The target is a heat-shock-factor-type DNA-binding domain from Camelineae, a group of plants in the mustard family; the sequence shown may be one domain of a longer protein. Such domains are best known for recognizing heat shock elements in DNA.

Target sequence: MVHNFQRGLPSFYTRVYQIVDDPSLDSIVSWSGSNNGFIIWNVGEFCRKILPTSLEFGINFSKFYSRLSSHGFNRVKGPGKLQFQHEYFVRDRPELLRMMMAQVLTAKRNAKKAKAKARRDRVQVEGLLKHLQI

The site combines several surfaces. Helices supply Val43, Gly44, Cys47, Arg48, Phe61, Ser62, Tyr65 and Ser69; strands add Ile40 and Leu82; loops bring Trp41, Asn42 and the stretch from Phe73 to Lys81. Greasy and aromatic patches therefore lie close to positive charges, notably Arg48, Arg75, Lys77 and Lys81. The binder is a 93-residue minibinder.

Starting binder sequence: MKKYTPEEILKILEEAIKKVGISKSLSDELIEAAKDALKNYNGNFSYSEIDIDEDDEDKIKELKKLKDELKKQNIYLDILDDNDGILAVFYIL

The structures and binding effects described here are all calculated estimates, and only experiments could confirm them. Each variant is compared with the incumbent, the best design so far, which at first is the starting binder.

Consider Asn83Ala, in a binder loop. Asn83 makes only slight contact with the target's Ser69 and Asn74. What happens when its polar side chain is cut back to a methyl group? Predicted affinity is essentially unchanged, and the incumbent stays. Ala83 has no steady contact with the target, which suggests that the original touch contributes little here.

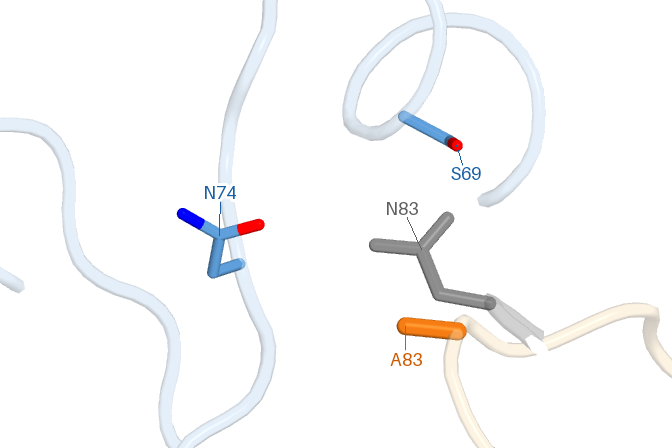
Close-up of Asn83Ala with the target's Ser69 and Asn74; the old side chain is gray, the new one orange and the target's residues blue. Only one of the repeated predictions is pictured each time, with dashes for its possible hydrogen bonds; the description keeps to bonds found in a majority of the models.

Now take four substitutions in the binder's strands: Glu49Asn/Asp51Lys/Leu87Gly/Tyr91Leu. Glu49 grazes the target's Gly78, Gly80 and Lys81; Asp51 forms a salt bridge with Arg75; Leu87 packs against Tyr65 and Arg75; Tyr91 lies against Val43. How does the set fare? Predicted affinity decreases sharply, and the incumbent is kept. The model finds no reliable pose, so no new contacts can be read. Lys51 would put positive charge near Arg75, a plausible problem, but the four effects cannot be separated.

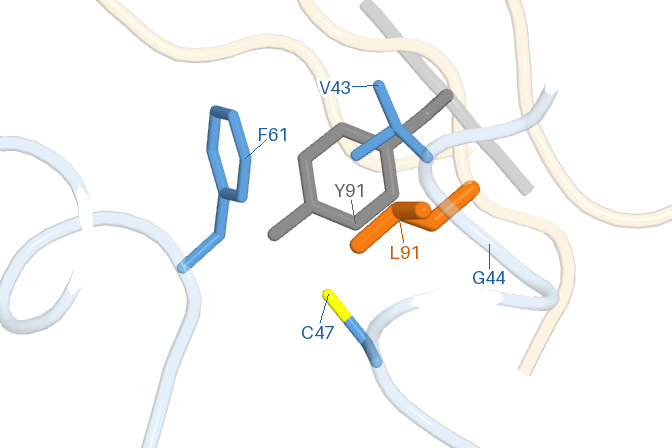
Close-up of Tyr91Leu, the variant laid onto the earlier design's pose, with the target's Val43, Gly44, Cys47 and Phe61.

What does Leu80Val do, one strand over? Leu80 nestles against the target's Phe61, Ser62 and Tyr65, and valine is also greasy but smaller. This single substitution brings a large decrease in predicted affinity, so the incumbent remains. Without a dependable pose, the new contacts are unknown; the likely reason is that valine fills less of the space beside the two aromatic residues.

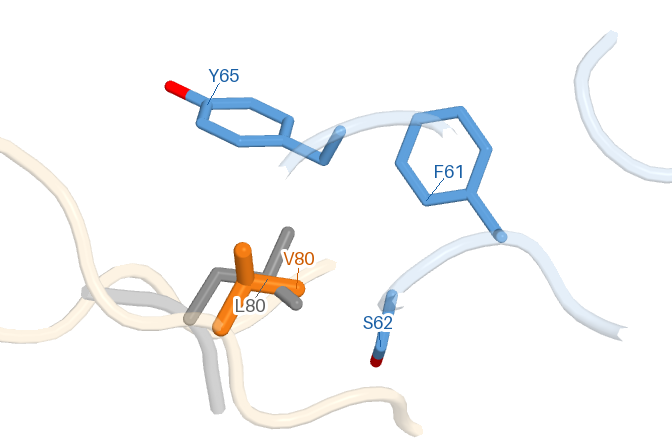
Close-up of Leu80Val with the target's Phe61, Ser62 and Tyr65.

Suppose the next variant carries Glu49Arg/Asp82Thr/Ile92Leu/Leu93Phe. Glu49 has its light contacts with Gly78, Gly80 and Lys81; Asp82 hydrogen-bonds to the target's Tyr65 and forms a salt bridge with Arg75; Ile92 brushes Gly44; Leu93 packs on Cys47. Does the interface hold? Not in the model: predicted affinity falls far below the incumbent's, which stays, and no pose is trustworthy. Two changes remove negative charge near a positive stretch of the target, which may matter, though no one substitution can be blamed.

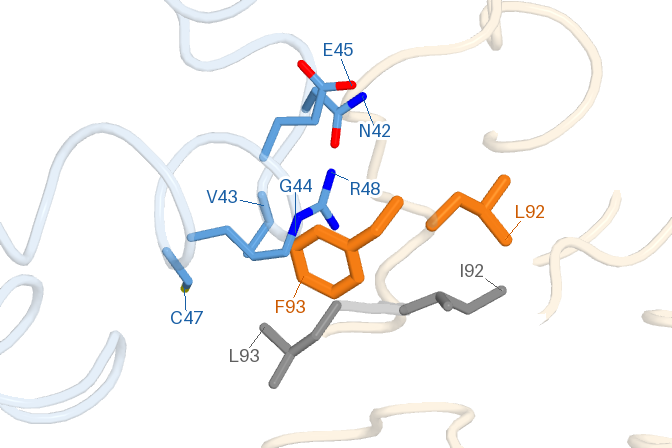
Close-up of Leu93Phe and Ile92Leu, the variant laid onto the earlier design's pose, with the target's Asn42, Val43, Gly44, Glu45, Cys47 and Arg48.

Asp82 can also be examined alone. In Asp82Asn, the side chain keeps its size and polarity but loses its charge. Is polarity enough beside the target's Tyr65 and Arg75? Predicted affinity again decreases sharply, and the incumbent holds. The pose is too uncertain to show what Asn82 touches, but a neutral side chain cannot form the salt bridge with Arg75, which is the probable cause.

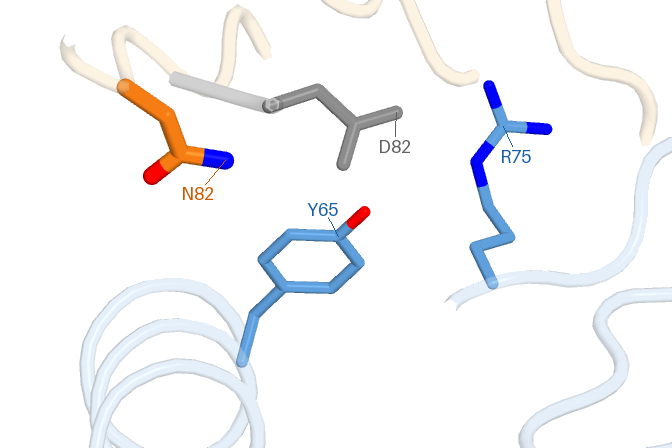
Close-up of Asp82Asn, the variant laid onto the earlier design's pose, with the target's Tyr65 and Arg75.

Next is Tyr47Glu, on the binder's first strand. Tyr47 packs on the target's Val43, Lys81 and Leu82, and its side chain hydrogen-bonds to the backbone of Gly80, Lys81 and Leu82. Can glutamate stand in for it? The prediction says no, with a large decrease in affinity and no settled pose from which to read contacts. The incumbent stays. Placing a charge beside greasy Val43 and Leu82 is a likely cost.

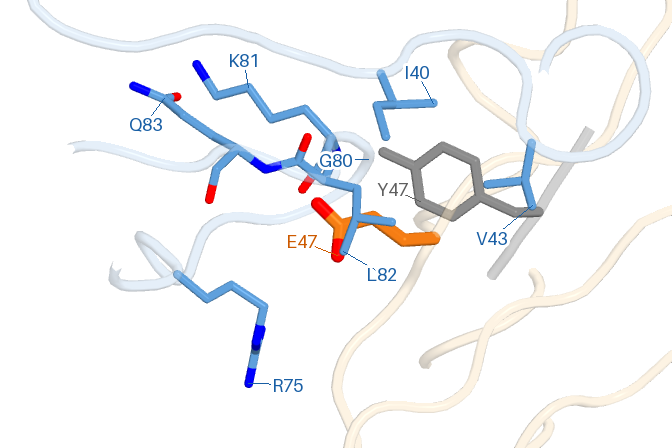
Close-up of Tyr47Glu, the variant laid onto the earlier design's pose, with the target's Ile40, Val43, Arg75, Gly80, Lys81, Leu82 and Gln83.

Tyr41 sits in a binder loop and only skims the target's Gly80. What follows from Tyr41Gln, which trades an aromatic ring for a polar chain? Predicted affinity increases, and this variant becomes the incumbent. Yet Gln41 makes no steady contact with the target, so the contacts do not explain the gain.

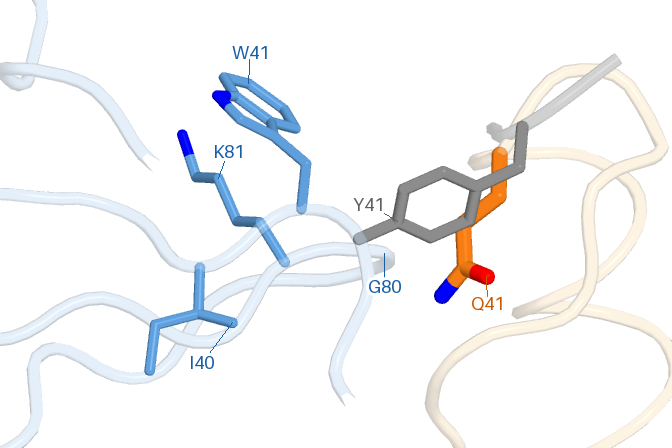
Close-up of Tyr41Gln with the target's Ile40, Trp41, Gly80 and Lys81.

Back at position 82, Asp82Glu keeps the negative charge on a longer side chain. Asp82 hydrogen-bonds to the target's Tyr65 and both packs on and pairs with Arg75. Does the extra length matter? Predicted affinity barely moves, and the incumbent stays. Glu82 retains the hydrogen bond and the salt bridge while packing on Tyr65. Elsewhere, Tyr91 gains Cys47 and Leu93 gains Arg48, while Asn83 loses a hydrogen bond to Asn74. Preserved charge probably accounts for the tolerance.

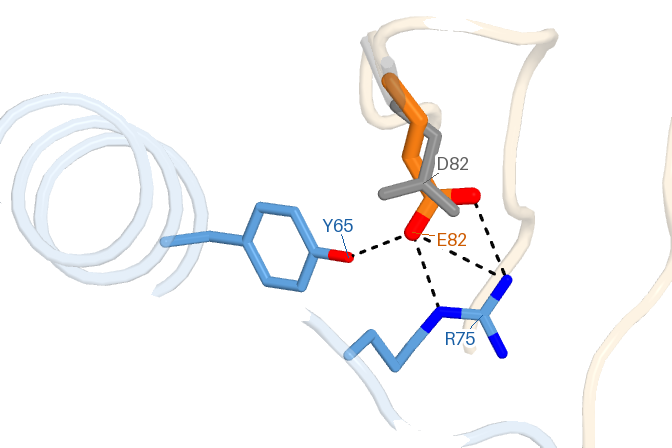
Close-up of Asp82Glu with the target's Tyr65 and Arg75.

In Glu49Phe, a charged side chain that lightly touches the target's Arg75 and Gly78 gives way to an aromatic one. How does the first strand respond? Predicted affinity increases, making this the new incumbent. Phe49 packs on Gly80, Lys81 and Leu82; nearby, Tyr47 picks up Trp41 and Asn42, and Leu87 reaches Leu82. The broad greasy ring probably covers this surface better than glutamate does.

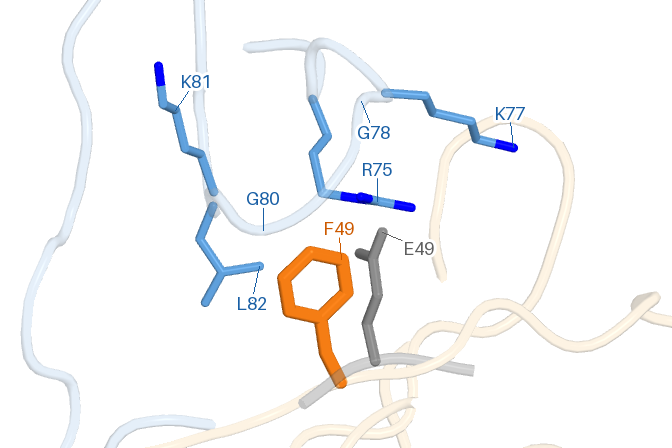
Close-up of Glu49Phe with the target's Arg75, Lys77, Gly78, Gly80, Lys81 and Leu82.

Could another aromatic ring help nearby? Asn40Tyr tests the binder's second helix, where Asn40 makes slight contact with the target's Gly80. Tyr40 does pack on Gly80 and Lys81, and Phe49 gains Pro79, but predicted affinity is about level with the incumbent's, which is retained. Added contact alone, it seems, need not bring a predicted gain.

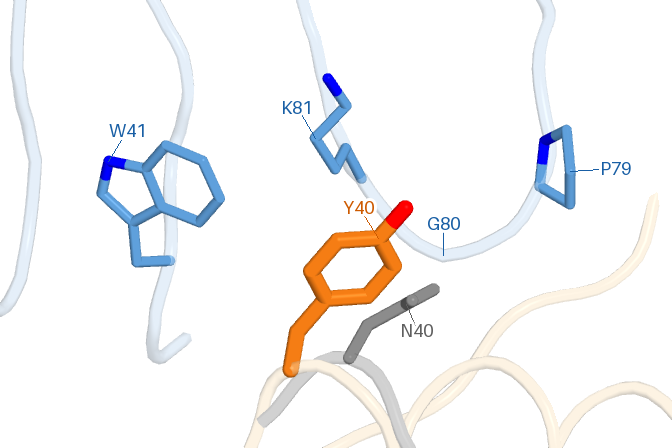
Close-up of Asn40Tyr, the old binder laid onto the new pose, with the target's Trp41, Pro79, Gly80 and Lys81.

Met1, in the loop at the start of the binder, packs on the target's Arg48. What does Met1Leu change? No meaningful shift in predicted affinity appears, and the incumbent stays, even though Leu1 has no steady contact with the target. The contact with Arg48 is apparently dispensable at this end of the chain.

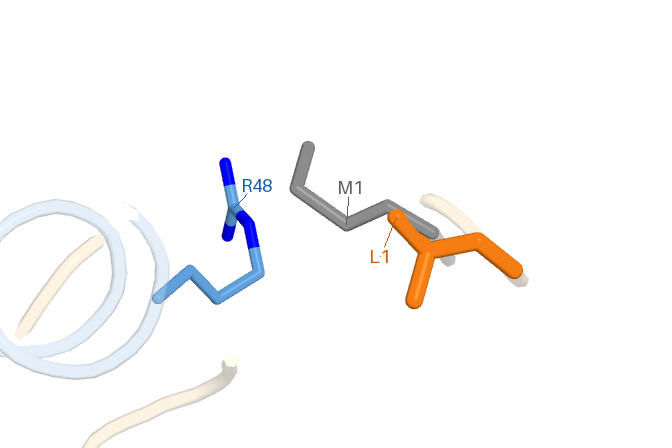
Close-up of Met1Leu with the target's Arg48.

If charge matters at position 82, could a large aromatic side chain make up for its loss? Asp82Tyr replaces the residue that hydrogen-bonds to the target's Tyr65 and pairs with Arg75. Predicted affinity decreases, so the incumbent is kept. Tyr82 packs on Tyr65, Ser69, Phe73, Asn74, Arg75 and Phe84 and hydrogen-bonds to the backbone of Phe73, while Val89 gains Phe61. However, Tyr47 loses its bond to Gly80's backbone and Leu87 its packing on Arg75. The wider contact seems not to repay the missing charge.

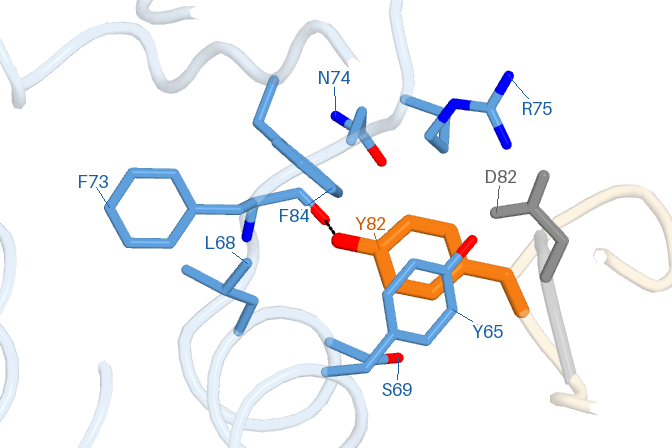
Close-up of Asp82Tyr with the target's Tyr65, Leu68, Ser69, Phe73, Asn74, Arg75 and Phe84.

Asp51, on the first strand, also forms a salt bridge with the target's Arg75. Is its charge equally important? In Asp51Gln the charge goes but polarity remains, and predicted affinity stays about the same; the incumbent does too. Gln51 hydrogen-bonds to Arg75, though Leu87 loses its contact with Leu82. That hydrogen bond may be an adequate replacement here.

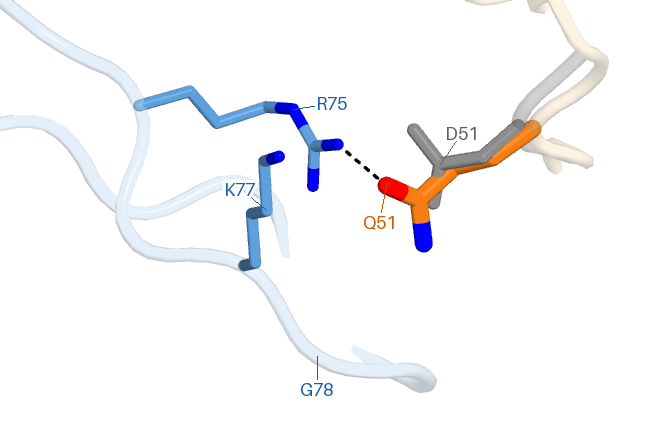
Close-up of Asp51Gln with the target's Arg75, Lys77 and Gly78.

Does the same exchange work at position 82? Asp82Gln offers a neutral, longer side chain in place of the partner of Tyr65 and Arg75. This time predicted affinity decreases, and the incumbent remains. Gln82 only grazes those two target residues, and Tyr47 loses its bond to Gly80's backbone and its packing on Leu82. Once more, loss of negative charge near Arg75 is the likely reason.

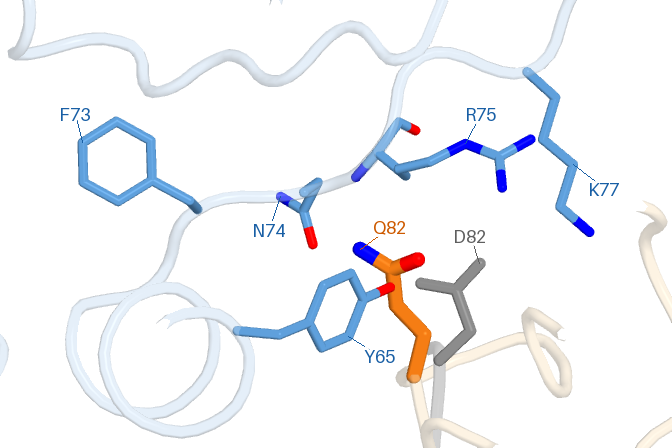
Close-up of Asp82Gln with the target's Tyr65, Phe73, Asn74, Arg75 and Lys77.

Asn40Tyr returns in company: Ala37Ser/Asn40Tyr/Ser46Lys/Asp55Asn. Ala37 and Asp55 have no steady target contact, Asn40 skims Gly80, and Ser46 lightly meets Asn42. What does the group do? Predicted affinity increases, and the variant becomes the incumbent. Ser37 touches Gly80, Tyr40 packs on Gly80 and Lys81, Lys46 packs on Asn42, and Asp36 gains Pro79; Asn55 still touches nothing. Some contacts disappear, including Met1 with Arg48 and Leu87 with Leu82. Tyr40 alone left the prediction level, so the gain may need the other changes, but which ones is unresolved.

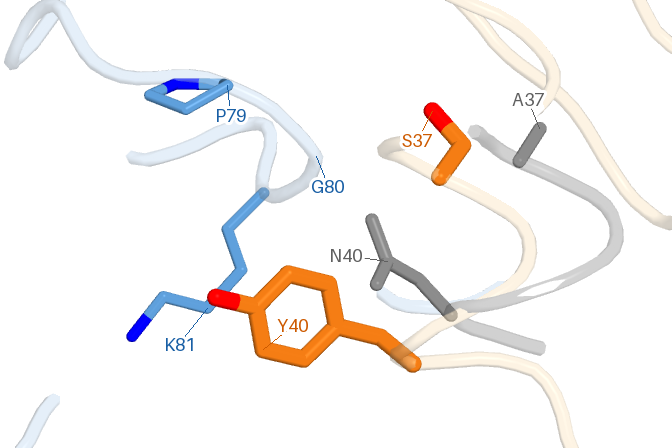
Close-up of Asn40Tyr and Ala37Ser with the target's Pro79, Gly80 and Lys81.

What of Pro6Leu/Glu32Gln/Tyr47Asn/Ile92Gln? Pro6 and Glu32 lie off the interface, Ile92 brushes the target's Gly44, and Tyr47 packs on Trp41, Asn42, Val43 and Leu82 while bonding to the backbone of Ile40 and Leu82. Predicted affinity is nearly unchanged, leaving the incumbent in place. Asn47 packs on Val43 and bonds to the backbone of Asn42 and Val43; Tyr40 gains Trp41. Salt bridges from Asp82 to Arg75 and Asp84 to Lys77 are lost. A neutral polar residue at 47 may be tolerable, but its companions could be masking a cost.

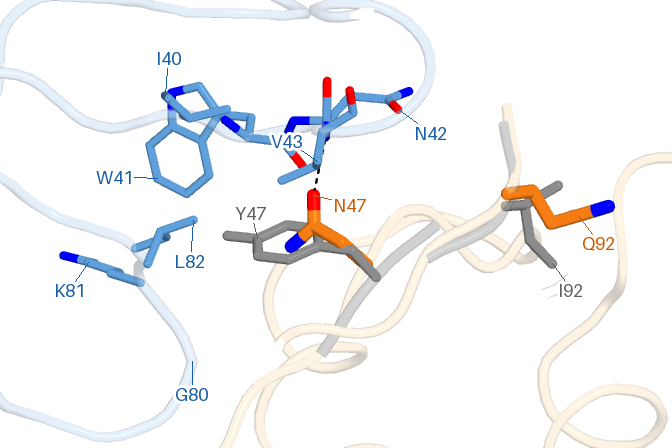
Close-up of Tyr47Asn and Ile92Gln with the target's Ile40, Trp41, Asn42, Val43, Gly80, Lys81 and Leu82.

Finally, Phe49Tyr/Leu80Phe/Asn83Ser/Tyr91Ile alters four contact positions. Phe49 covers Gly80, Lys81 and Leu82; Leu80 packs on Phe61, Ser62 and Tyr65; Asn83 hydrogen-bonds to Ser69 and Asn74; Tyr91 packs on Val43. Can the interface absorb all four? Predicted affinity decreases sharply, the pose is unreliable, and the incumbent stays. The bulkier Phe80 may fit poorly, but the combination hides each substitution's share.

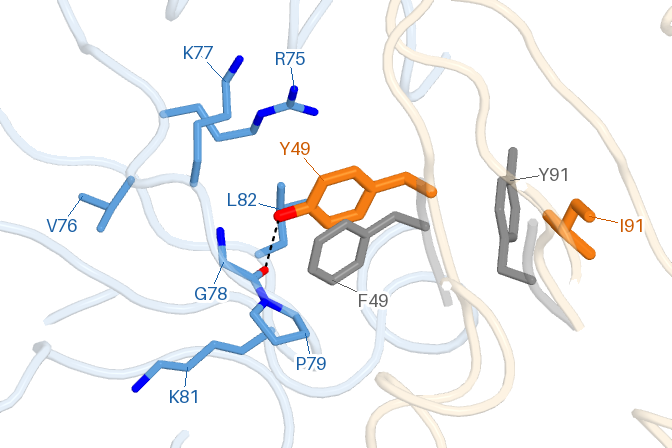
Close-up of Phe49Tyr and Tyr91Ile with the target's Arg75, Val76, Lys77, Gly78, Pro79, Lys81 and Leu82.

The best design overall is thus the one carrying Tyr41Gln, Glu49Phe and the group Ala37Ser/Asn40Tyr/Ser46Lys/Asp55Asn. Its predicted affinity is far higher than the starting binder's.

Final binder sequence: MKKYTPEEILKILEEAIKKVGISKSLSDELIEAAKDSLKYQNGNFKYSFIDIDENDEDKIKELKKLKDELKKQNIYLDILDDNDGILAVFYIL

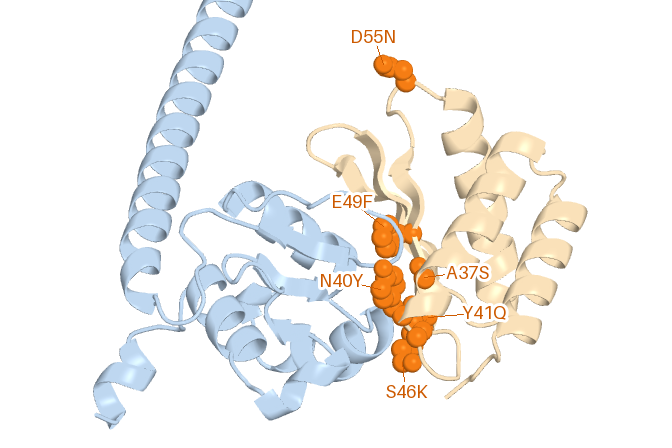
The whole final complex, with the target pale blue, the binder pale orange and the side chains that differ from the start shown as orange spheres.

What, then, does this target want from a binder? The predictions most clearly favor an acid at position 82, facing the target's Tyr65 and Arg75: aspartate and glutamate score alike, while asparagine, glutamine and tyrosine alone all lower predicted affinity. At 51, also facing Arg75, aspartate or glutamine serves; lysine appears only in a failing group, so avoiding positive charge there is sensible but unproven.

Leucine is favored at 80, against Phe61 and Tyr65. Valine alone is costly, and phenylalanine is doubtful because it was tried only in company. Phenylalanine suits 49, over Gly80, Lys81 and Leu82. At 47, tyrosine contacts the target well and glutamate is best avoided; asparagine remains a tentative alternative.

Leu87, Tyr91 and Leu93 supply greasy contacts in the final model, but no variant tests them alone. Positions 1 and 83 tolerate the single changes tried, and 41 favors glutamine for reasons the contacts do not reveal. Tyrosine at 40 is acceptable, with its benefit uncertain outside the group. Above all, the predictions favor matching charge and shape to the site over simply adding contacts.